# Designing a nanobody against the chaperone NapD

Target, NapD from Pseudomonadota: MNLCSMVLNARPAQAAAVRTRLEAIEGVEVHAVSDTGRLVLTLEHPDRTYYAETMMQMHNVAGVLSAALIYEFHDEQEVTQKEVSQ

Starting nanobody, numbered sequentially along its chain: QVQLVESGGGLVRPGGSLRLSCAASGSSIDDYFLGWYRQAPGKQRELVARIFSERTAVYADSVKGRFTISRDNAKNAVYLQMNSLKPEDTAVYYCNANDFFDGELEYWGQGTQVTVSS

All structures and binding effects here are computed, and only experiments could confirm them.

## 1. I29→L

The binder's I29, in CDR1, makes no lasting contact with NapD. Can changing it to its isomer, leucine, matter?

Predicted binding is improved, and this mutant becomes the reference. L29 does not engage the target either, but the binder's F101 gains contact with target L39. The effect may be indirect, through the way the loops settle.

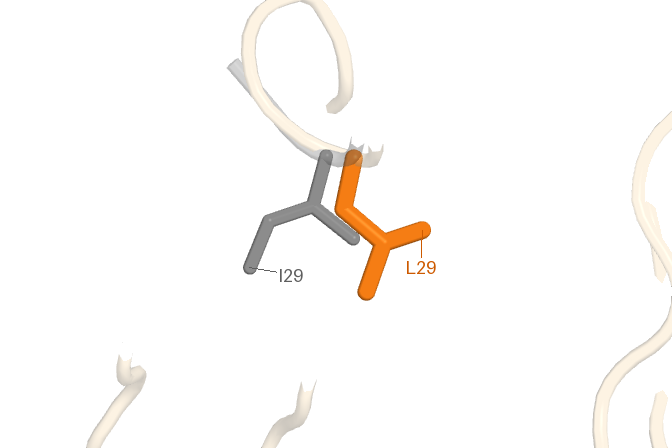
The I29→L site, with no target residue near enough to draw; close-ups show the old side chain in gray, the new in orange and target residues in blue. These views use one predicted model apiece and draw its polar contacts as dashes; only those that persist from model to model count as bonds in the text.

## 2. T56→F

In CDR2, T56 forms a hydrogen bond with target E29. What happens with an aromatic ring here?

The mutant comes out behind in the prediction. F56 lies against target E29 and H31, and the nanobody adopts a different pose, suggesting that the rigid ring fits the original arrangement poorly.

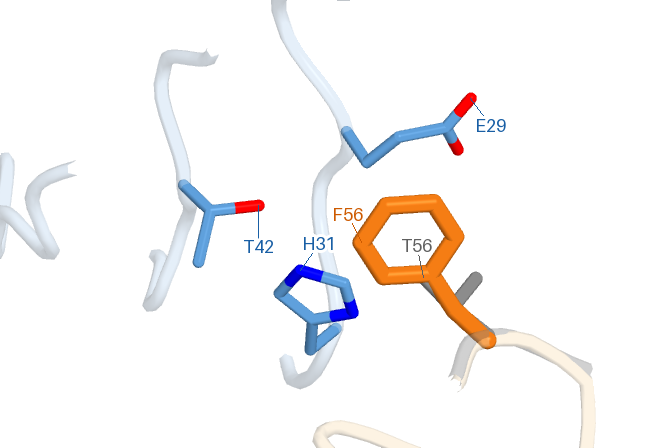
T56→F with target E29, H31 and T42, the old binder superimposed on the new pose.

## 3. F100→Y

F100, in CDR3, rests against target H31, A32 and V40. What does an added hydroxyl do?

It is predicted to impair binding. Y100 keeps the same neighbors. Elsewhere, binder F33 reaches target S5 and the binder's F52 backbone hydrogen-bonds to H31, while F101 loses L39. A polar tip may be unwelcome on this largely nonpolar patch.

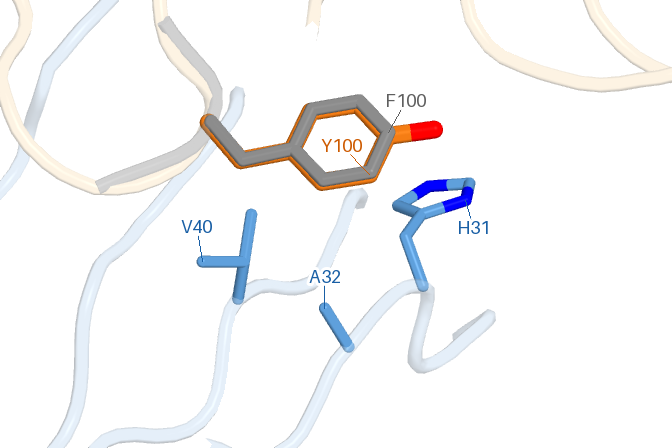
F100→Y beside target H31, A32 and V40.

## 4. F101→L

The next CDR3 residue, F101, covers target A32, S34, R38, L39 and V40. How does leucine compare?

The modelled interface deteriorates sharply, and the nanobody can no longer be placed reliably. Leucine is also hydrophobic, but probably lacks the broad, flat face needed to span these strands.

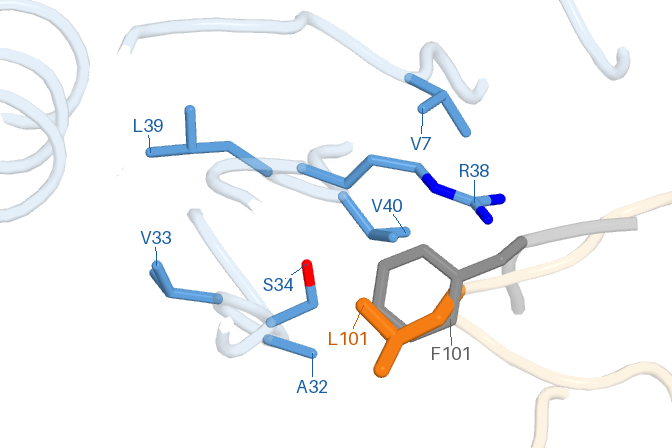
F101→L among target V7, A32, V33, S34, R38, L39 and V40.

## 5. T56→K

The binder's T56 hydrogen-bonds to the acidic target residue E29. How does a positive charge fare here?

Predicted binding is greatly reduced. K56 forms a salt bridge with target E44 and touches L3, E29 and T42, and binder F33 gains target S5. However, binder R55 loses its salt bridge to E29, and binder V58 loses target M1. The cost of partly burying a charge may outweigh the new pairing.

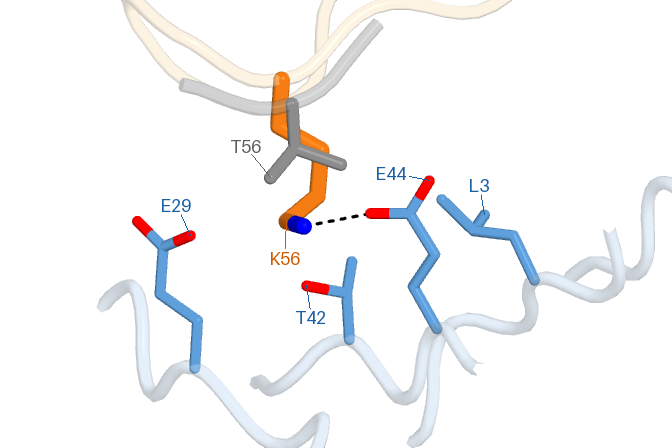
T56→K with target L3, E29, T42 and E44.

## 6. E104→G

In the reference, E104 of CDR3 has no persistent target partner. What follows from removing its side chain?

The mutant falls far behind in the prediction. G104 has no partner either, and binder F101 loses target L39, which hardly explains so large a drop. Glycine may make the loop too flexible.

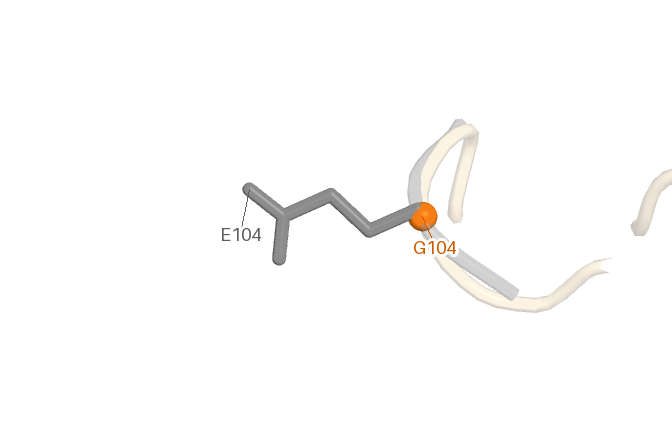
The E104→G site, with no target residue close enough to show.

## 7. F100→M

The binder's F100 ring contacts target H31, A32 and V40. How does a flexible, unbranched side chain compare?

This mutant comes out ahead in the prediction and becomes the reference, now carrying I29→L/F100→M. M100 retains H31 and V40 but gives up A32. Binder R55 also loses its salt bridge to target E29, and F101 loses L39. Lost contacts do not explain a gain, but methionine may mold to the surface better than a ring.

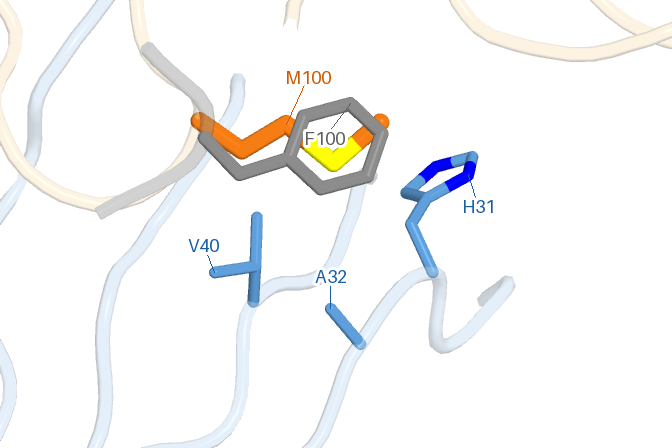
F100→M next to target H31, A32 and V40.

## 8. T56→L

Leucine cannot make the hydrogen bond that binder T56 offers target E29. Does that matter?

Predicted binding is essentially unchanged, so the reference keeps T56. L56 instead leans on target L3, T42 and E44. Packing apparently can substitute for the bond when the side chain is uncharged and smaller than phenylalanine.

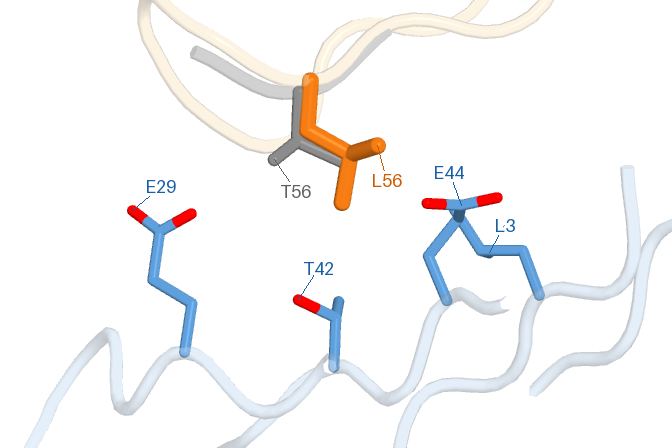
T56→L with target L3, E29, T42 and E44.

## 9. L105→I

L105, in CDR3, does not consistently touch NapD. What does moving its branch point do?

The modelled interface is about as good as before, and the replacement is not kept. I105 also stays off the target. Binder R55 regains its salt bridge to target E29, with no evident benefit.

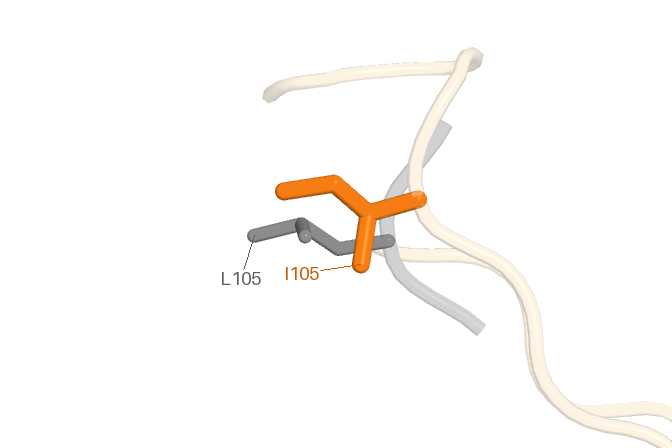
The L105→I site, with no target residue within drawing range.

## 10. M100→V

The binder's M100 lies against target H31 and V40. What about a shorter, branched hydrophobic residue?

Valine is predicted to impair binding severely. V100 keeps V40 but loses H31, probably because it is too short to reach both.

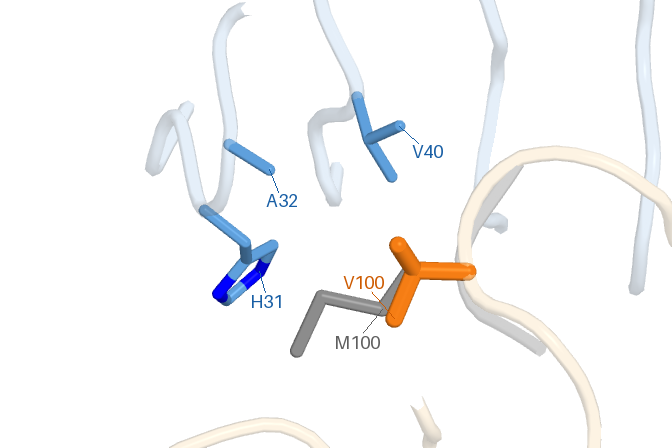
M100→V near target H31, A32 and V40.

## 11. E104→R

The binder's E104 still lacks a regular target contact. What does reversing its charge do?

The prediction is about level, and E104 stays. R104 finds no stable partner, although framework residue R45 now touches target Q86. Given the glycine result, having a side chain here seems to matter more than the sign of its charge.

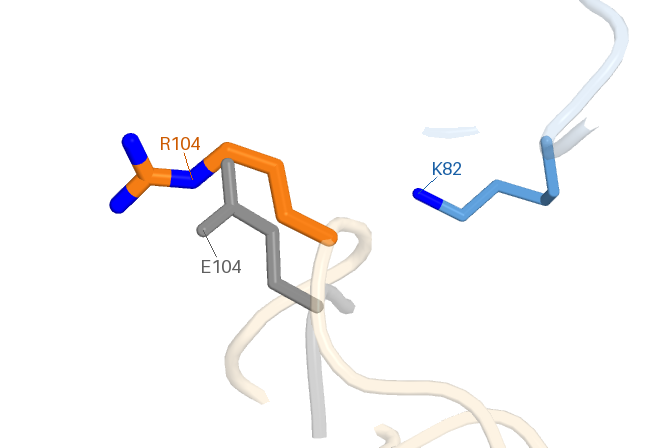
E104→R with target K82.

## 12. F33→H

F33, in CDR1, shares target H31 and V40 with binder M100. How does a smaller, polar ring behave?

The modelled interface deteriorates greatly. H33 only grazes target S5, H31 and V40, and M100 loses H31, although binder R55 regains its salt bridge to E29. The phenyl ring probably both covers this patch and supports M100.

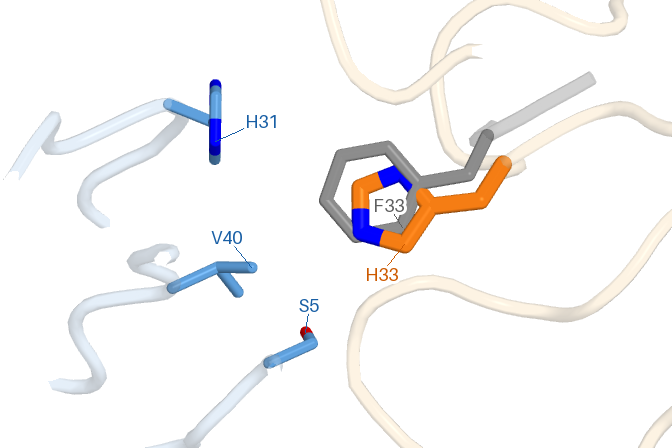
F33→H facing target S5, H31 and V40.

## 13. F33→I

Isoleucine is nonpolar, like the binder's F33, but has no ring. Can it cover target H31 and V40?

The mutant comes out far behind in the prediction, with no dependable binding arrangement. Together with histidine, this suggests that the position needs both hydrophobicity and a broad ring.

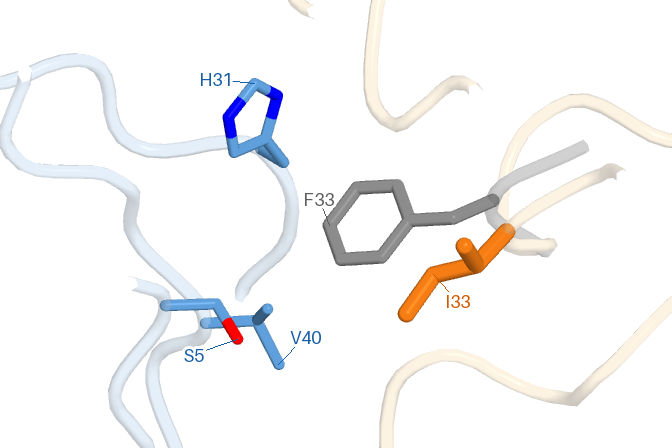
F33→I with target S5, H31 and V40.

## 14. M100→L

Leucine is close in size to the binder's M100, which spans target H31 and V40. Are they interchangeable?

Predicted binding is reduced, though less than with valine. L100 likewise holds V40 and misses H31. Reach appears important, but cannot be everything, since both aromatic residues also touched H31. Methionine's flexibility may supply the rest.

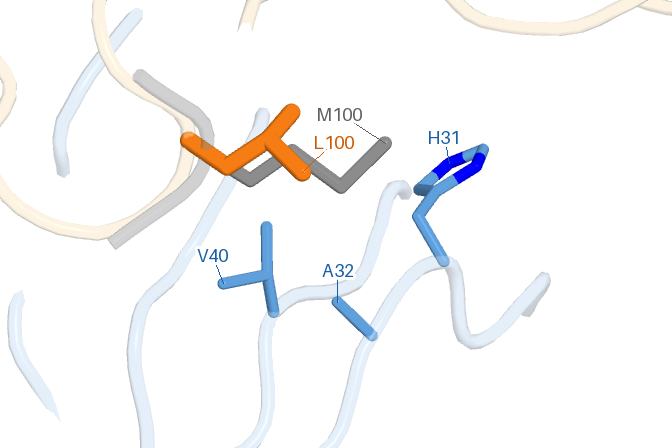
M100→L beside target H31, A32 and V40.

## 15. S53→Y

In CDR2, S53 hydrogen-bonds to target E29. What if its hydroxyl sits on a large ring?

The replacement is predicted to impair binding heavily, leaving the nanobody's placement uncertain. Tyrosine probably crowds the site and carries its hydroxyl too far out to preserve the bond.

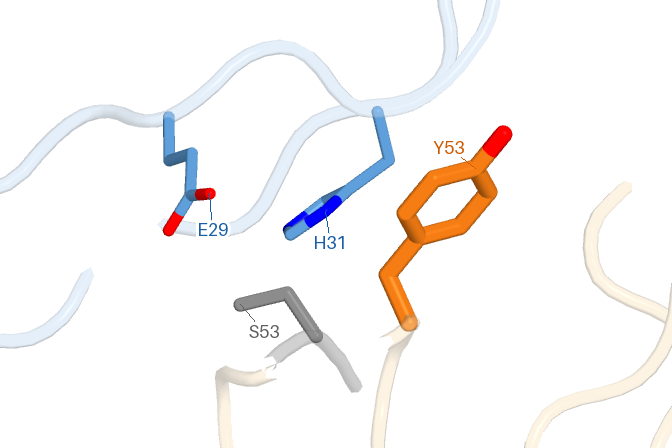
S53→Y with target E29 and H31.

## 16. R50→Y

R50, at the start of CDR2, lies against target Y71. How does an aromatic partner compare?

Predicted binding drops steeply. The pose shifts, and Y50 meets target F73 instead. Binder F52 also moves from Y71 to F73, V58 loses F73, and binder N98 picks up Y71. Arginine's long, flexible chain may suit Y71 in a way that a stiff ring cannot.

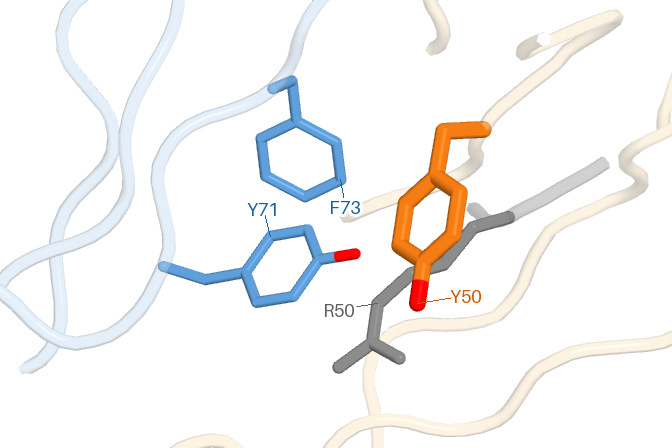
R50→Y with target Y71 and F73.

## What NapD wants from a binder

The best design carries I29→L/F100→M. Its interface is modelled with confidence, and it comes out far ahead of the starting nanobody in the prediction.

Final sequence: QVQLVESGGGLVRPGGSLRLSCAASGSSLDDYFLGWYRQAPGKQRELVARIFSERTAVYADSVKGRFTISRDNAKNAVYLQMNSLKPEDTAVYYCNANDMFDGELEYWGQGTQVTVSS

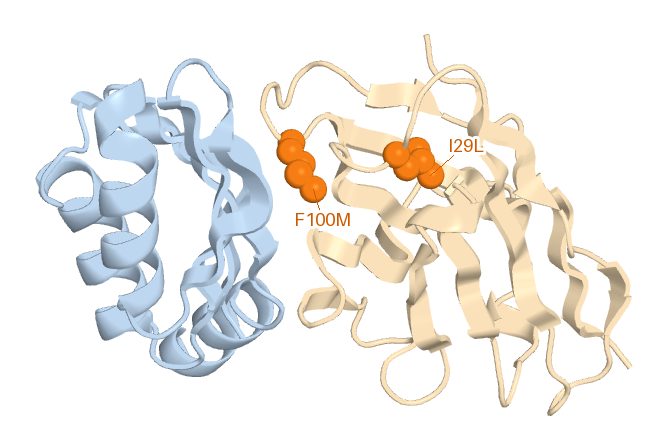
The final complex, with NapD in pale blue, the nanobody in pale orange and the side chains that differ from the start as orange spheres.

The predictions favor hydrophobic coverage of NapD's strands around V40. The binder's F33 and flexible M100 meet target H31 and V40, while its F101 spans A32, S34, R38 and V40. They also favor a small hydrogen-bonding residue at binder position 53 facing target E29, threonine or leucine at 56, and arginine at 50 against target Y71. Binder L47, F52 and V58 cover the neighboring surface around target L3, T42, Y71 and F73, and binder K64 pairs with target D75, though these positions were not varied. Away from the contacts, leucine is preferred to isoleucine at binder position 29.

In the binder, the predictions argue against replacing the phenyl rings at 33 and 101, introducing rings at 50, 53 or 56, and using lysine at 56. They also disfavor tyrosine or short, branched side chains at 100, and glycine at 104.